Substitutions in a nanobody against an IS402-like domain

The target is a bacterial insertion element IS402-like domain-containing protein.

Target sequence: MTRKAYDTDLTDQEWAHLESYFSKHRTYKWSKRELVNATLYITKTGCQWRMLPHDFPPYPTVWSFFRRAKESGLWDTILTELVKKSD

Starting nanobody, numbered sequentially along the chain: QVQLQESGGGLVQAGGSLRLSCAASGTIVSDNIMGWYRQAPGKEREFVAAILPGGVTDYADSVKGRFTISRDNAKNTVYLQMNSLKPEDTAVYYCAVALASRRSLSLVYYWGQGTQVTVSS

Here is the predicted structure of the unmutated complex.
Amino acid sequence: MTRKAYDTDLTDQEWAHLESYFSKHRTYKWSKRELVNATLYITKTGCQWRMLPHDFPPYPTVWSFFRRAKESGLWDTILTELVKKSD
Amino acid sequence: QVQLQESGGGLVQAGGSLRLSCAASGTIVSDNIMGWYRQAPGKEREFVAAILPGGVTDYADSVKGRFTISRDNAKNTVYLQMNSLKPEDTAVYYCAVALASRRSLSLVYYWGQGTQVTVSS
């Protein structure tokens, strides 16, 4: 079921604009939308990694996602798309 | 402010070992994501290894099983033990700390000056 919504979460419209940059989900365990939400929670709040709420994916998983997204250019693309939407 | 000082680089024969050190000030290594990156001539800087606050480690596929990241919290120092070195490991190795930034909505990296590792065949 859905977890508690945070003010830092992607809206449905924001996710719709980002979804095509991701490959299709291979497993049910960790959705790409939730990995982005967890990363945005950390960057927007500045919380320590170990304090990431447990209703997100585990923080080591979030770190691995971010590292790979940064390496591939995906994270920079995500931020660019989110800025475009806020305009 | 945050300062990172690498040491332990040098020239080594293929198959050899080196241990890199990164002494940190202005940040606590056990509270942050600490990492090693490397840059070979003509290439982009690439991820090598990270150690997370809880001690969980993450490695690039190319170094798994050969390199070990660790830290000594009392010395506020991070290490990279590099075994079974190959010529393709030749690069400048940089210590880094990744800190959250609300301004950029990303992690911002702070870098050391780098230490040269050269692996001869």

Every structure and effect on binding here is a computational judgment from a modelled interface, not a measurement.

1. In the starting design, our first parent, the nanobody's CDR2 residue L52 rests against target Y59, P60 and W63. What is the expected effect of L52→M on binding? Prediction: essentially none, so the parent stays. Methionine keeps the same partners, probably because it is similarly sized and hydrophobic. Elsewhere, the nanobody trades some contacts with target W63 and gains a hydrogen bond from S106 to target K70.

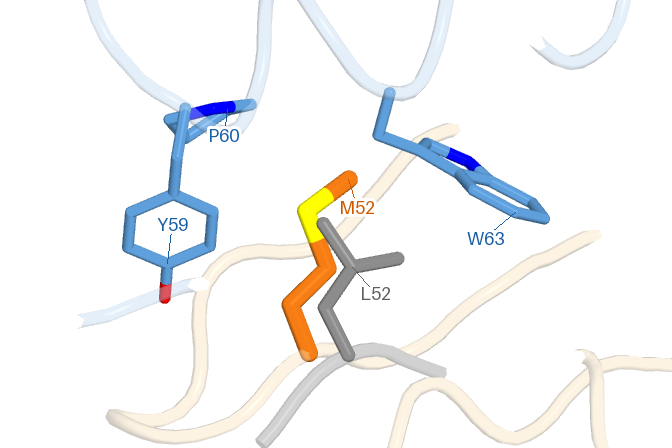
L52→M beside target Y59, P60 and W63, with the old side chain gray, the new one orange and target residues blue. Throughout, dashed lines are the polar contacts of just the one model drawn; the discussion ignores those that don't recur across predictions.

2. L105 in CDR3 lies against target K44 and L79, and its backbone hydrogen-bonds to target W75. Does L105→R reduce binding? Prediction: no, binding holds, and the parent is kept. Arginine brings a positive charge near K44 but preserves the L79 contact and the backbone bond, which may be what matters most here.

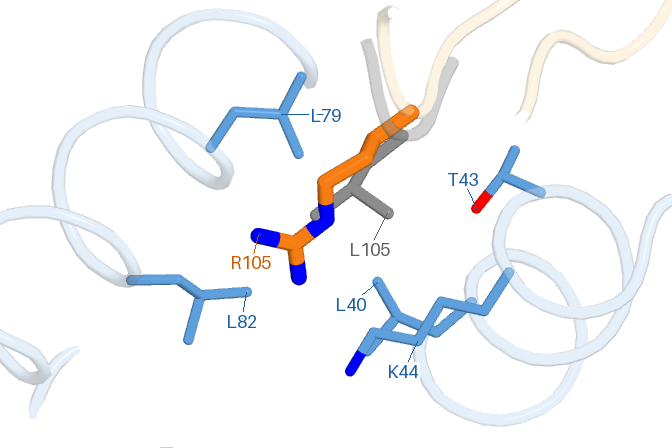
L105→R with target L40, T43, K44, L79 and L82.

3. D58 in CDR2 touches and hydrogen-bonds to target W63, and forms a salt bridge with target R67. How does D58→Y change binding? Prediction: it erodes binding severely, and the substitution is dropped. The design has no reliable docked position. Tyrosine removes the charge that paired with R67 and adds a bulky ring, and either could be responsible.

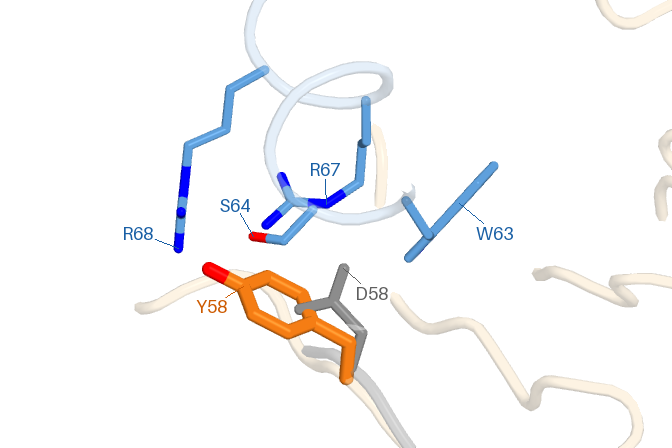
D58→Y laid onto the parent's pose, with target W63, S64, R67 and R68.

4. I33 in CDR1 sits against target W49 and W63. What does I33→P do to affinity? Prediction: it leaves affinity about where it was, so I33 stays. Proline reaches both tryptophans, suggesting that its compact, nonpolar ring can stand in for isoleucine.

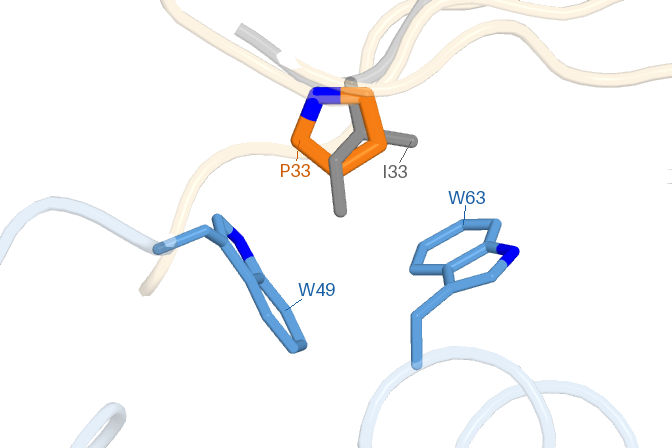
I33→P with target W49 and W63.

5. I33→T places a different side chain at the same contact with target W49 and W63. How does this design bind compared with the parent? Prediction: much more weakly, and it is set aside. No convincing complex emerges. Threonine is branched like isoleucine but carries a hydroxyl, and since proline was tolerated, polarity is a likelier problem than small size.

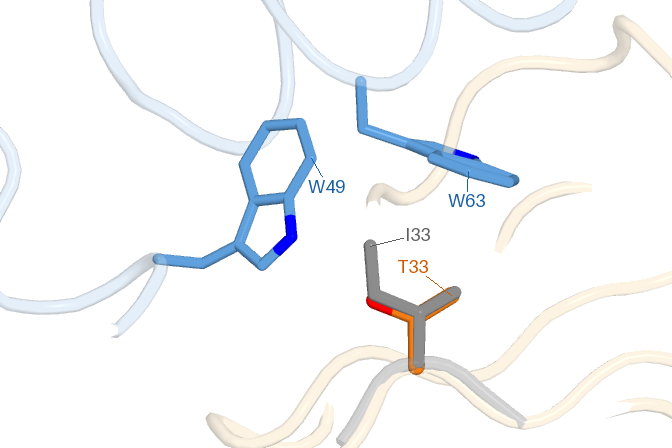
I33→T laid onto the parent's pose, with target W49 and W63.

6. L107 in CDR3 nestles against target W49, W63 and F66. Would the L107→I design outcompete the parent? Prediction: plausibly not; they look evenly matched, and the parent stays. Isoleucine keeps W49 and F66 and swaps W63 for target T43. The nanobody's A98 and A100 gain packing while its L105 loses the backbone bond to target W75, so gains and losses may cancel.

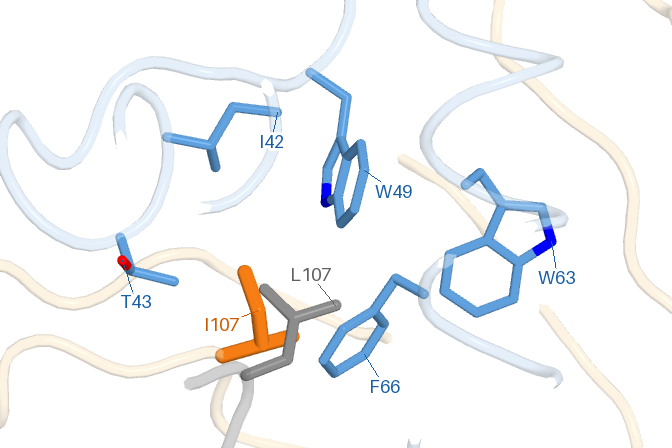
L107→I with target I42, T43, W49, W63 and F66.

7. S104 in CDR3 only grazes target L79. What effect should we expect from S104→F? Prediction: no appreciable change in binding, so serine is kept. Even the large phenylalanine ring hardly reaches L79, which suggests that this position lies at the margin of the interface.

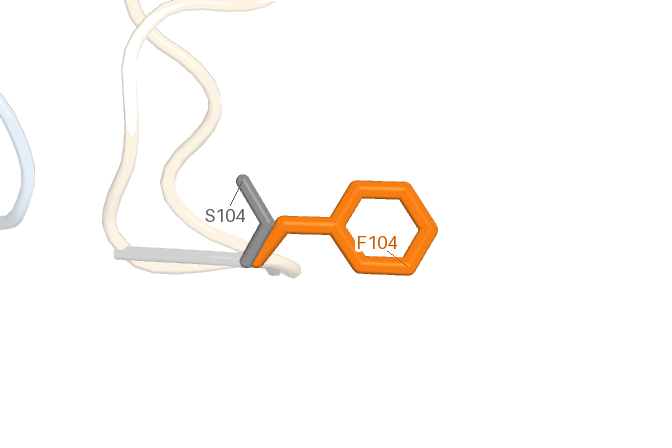
S104→F, with no target residue close enough to be drawn.

8. R102 in CDR3 leans on target K44. Does R102→P reduce binding? Prediction: yes, sharply, and the parent stays. The design's placement on the target becomes uncertain. Proline removes a long, charged side chain and restricts the backbone, so it may disturb the loop as well as the contact.

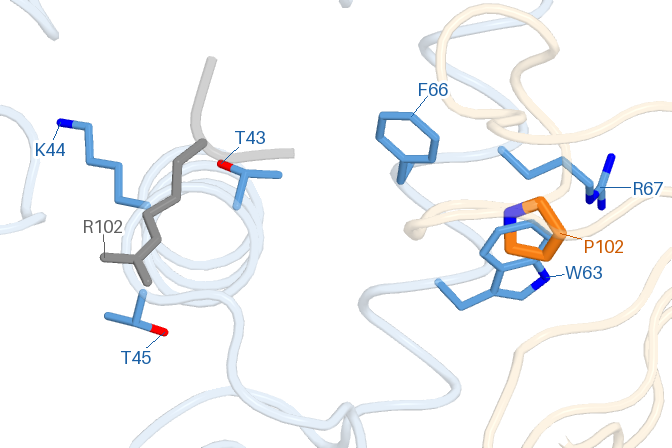
R102→P laid onto the parent's pose, with target T43, K44, T45, W63, F66 and R67.

9. Back in CDR2, L52 covers target Y59, P60 and W63. How does L52→E change binding? Prediction: it erodes it badly, so leucine remains. No dependable pose is found. Unlike methionine, glutamate would press a charge against a largely nonpolar patch, probably at a high cost in lost hydration.

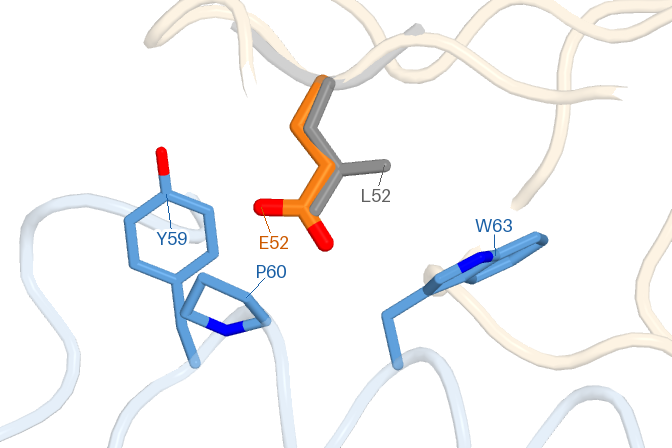
L52→E laid onto the parent's pose, with target Y59, P60 and W63.

10. G54 in CDR2 hydrogen-bonds through its backbone to target Y59. What does G54→T do to affinity? Prediction: it reduces affinity greatly, and glycine stays. The design lacks a trustworthy binding position. Glycine allows backbone angles that are difficult for a branched residue, and the loop may need that freedom, or simply the space, to meet Y59.

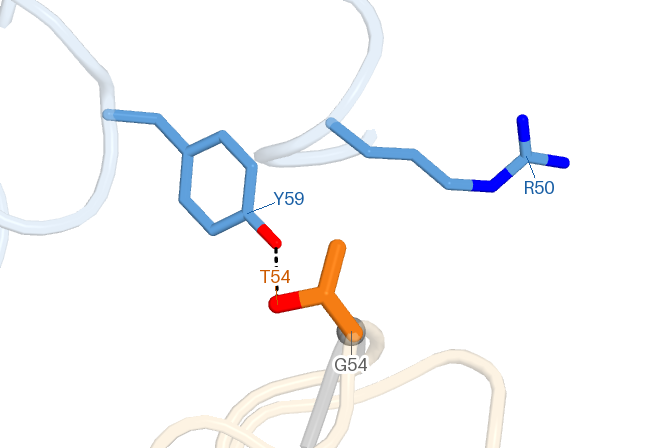
G54→T with target R50 and Y59.

11. A100 in CDR3 just brushes target I42, T43 and G46. How does the A100→N design bind relative to the parent? Prediction: about as tightly, so it is not adopted. Asparagine hydrogen-bonds to the I42 backbone and packs against T43 and G46. The nanobody's R102 exchanges its contact with target K44 for a bond to the backbone of target T45. The new bonds may only repay the cost of taking polar groups out of water.

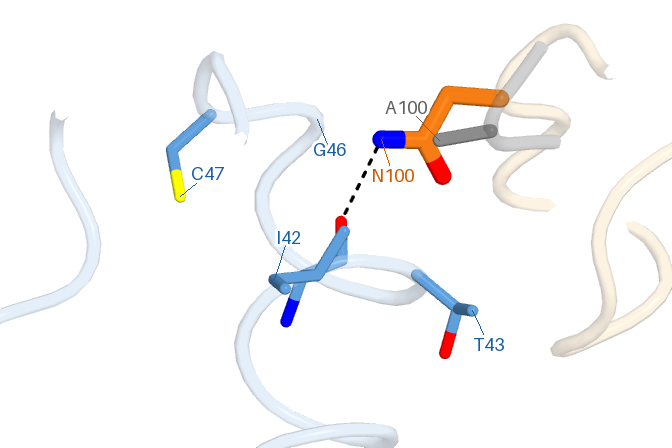
A100→N with target I42, T43, G46 and C47.

12. R102→Y puts an aromatic ring in place of the CDR3 arginine that rests on target K44. Would this design outcompete the parent? Prediction: no, it would plausibly lose by a wide margin, and it is discarded. As with proline, the docking is unreliable, so backbone restriction cannot be the whole story. Arginine's reach, flexibility or charge may matter, though its modest contact with K44 does not explain so large a loss.

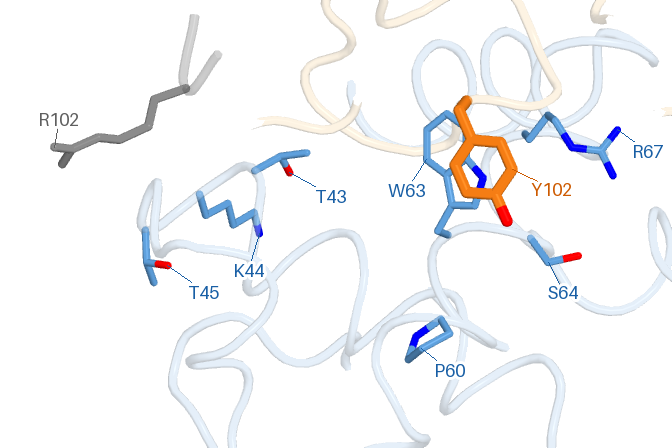
R102→Y laid onto the parent's pose, with target T43, K44, T45, P60, W63, S64 and R67.

13. The nanobody's L107 sits among the rings of target W49, W63 and F66. What is the expected effect of L107→Q? Prediction: diminished binding, so the parent stays. The pose is no longer well defined. Given that isoleucine was tolerated, glutamine's polar amide is probably a poor match for this aromatic surface.

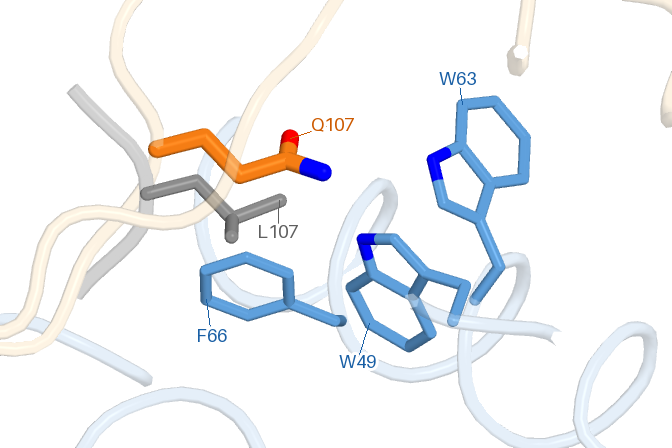
L107→Q with target W49, W63 and F66.

14. The nanobody's D58 pairs with target R67 and both touches and hydrogen-bonds to target W63. Does D58→E reduce binding? Prediction: no, it increases it, and this design becomes the parent. Glutamate keeps the salt bridge and the W63 hydrogen bond, and adds a bond to target S64. Nanobody A98 and Y109 now meet W63, while A50 leaves it. Unlike tyrosine, glutamate retains the charge, and its extra methylene likely places that charge better.

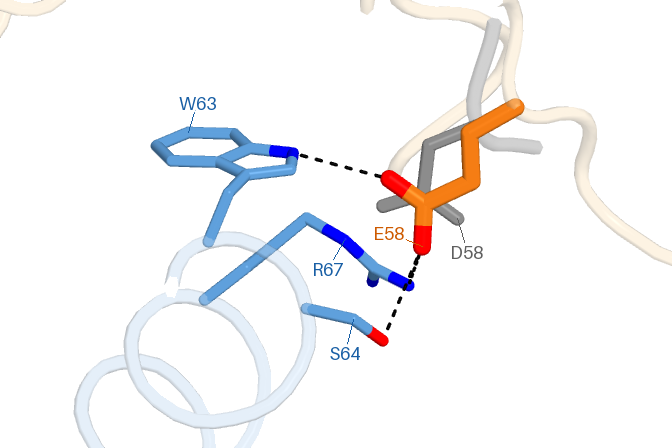
D58→E with target W63, S64 and R67.

15. In the parent, now carrying E58, A100 makes only glancing contact with target I42 and T43. How does A100→V change binding? Prediction: it boosts binding, and the design takes over as parent. Valine packs against target T43 and W49, plausibly filling spare room without asparagine's polar burden. Nanobody Y37 gains a hydrogen bond to target E71, and R102 settles against target T45 and G46. Some packing by nanobody P53, L107 and Y109 is lost.

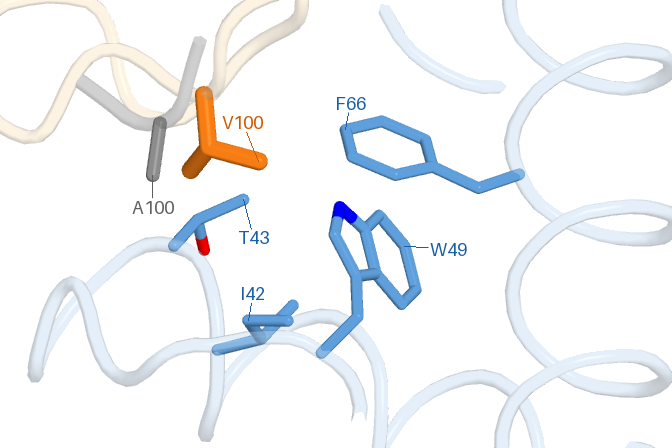
A100→V with target I42, T43, W49 and F66.

16. With E58 and V100 in place, the nanobody's L52 still meets target Y59, P60 and W63. What does L52→W do to affinity? Prediction: it reduces it steeply, so the parent stays. Tryptophan touches the same residues, but hydrogen bonds from nanobody G54 to Y59 and from E58 to W63 disappear, while one forms from Y109 to target E71. The large ring probably pushes CDR2 out of position.

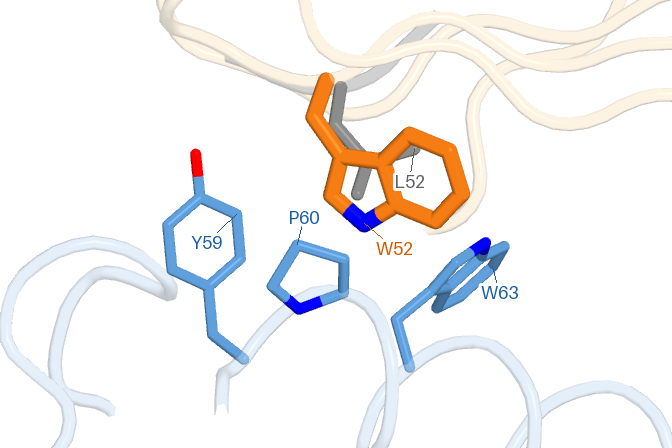
L52→W with target Y59, P60 and W63.

17. The parent's S104 remains only just in contact with target L79. How does the S104→T design bind by comparison? Prediction: much as the parent does, so it is not carried forward. Threonine also only skims L79, again suggesting a peripheral position. Nanobody P53 regains its contact with target R50, to no evident benefit.

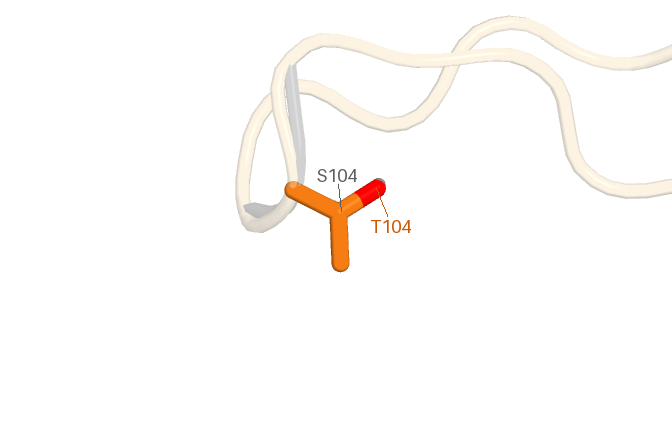
S104→T, with no target residue near enough to be drawn.

The best design overall is number 15, carrying D58→E + A100→V. It has a confidently modelled interface and is predicted to bind far better than the starting nanobody.

Final sequence: QVQLQESGGGLVQAGGSLRLSCAASGTIVSDNIMGWYRQAPGKEREFVAAILPGGVTEYADSVKGRFTISRDNAKNTVYLQMNSLKPEDTAVYYCAVALVSRRSLSLVYYWGQGTQVTVSS

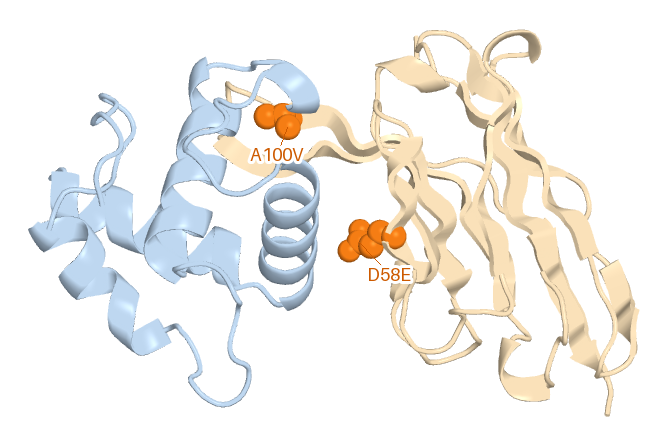
The final complex, with the target pale blue, the nanobody pale orange and the side chains that differ from the start as orange spheres.

What does this target want from a binder? The predictions favor moderately sized, nonpolar side chains against its aromatic surface of W49, Y59, W63 and F66. On the nanobody, that means isoleucine or proline at 33, leucine or methionine at 52, valine at 100, and leucine or isoleucine at 107. Beside this patch they favor an acid at nanobody position 58, preferably glutamate, which reaches target W63, S64 and R67. They also favor keeping the nanobody's G54, whose backbone meets target Y59, and its R102, which lies along target K44 to G46.

Nanobody position 104 looks permissive, and 105 accepts arginine as well as leucine. The changes the predictions warn against are polar or charged side chains at 33, 52 and 107, large rings at 52 and 58, threonine at 54, and proline or tyrosine at 102.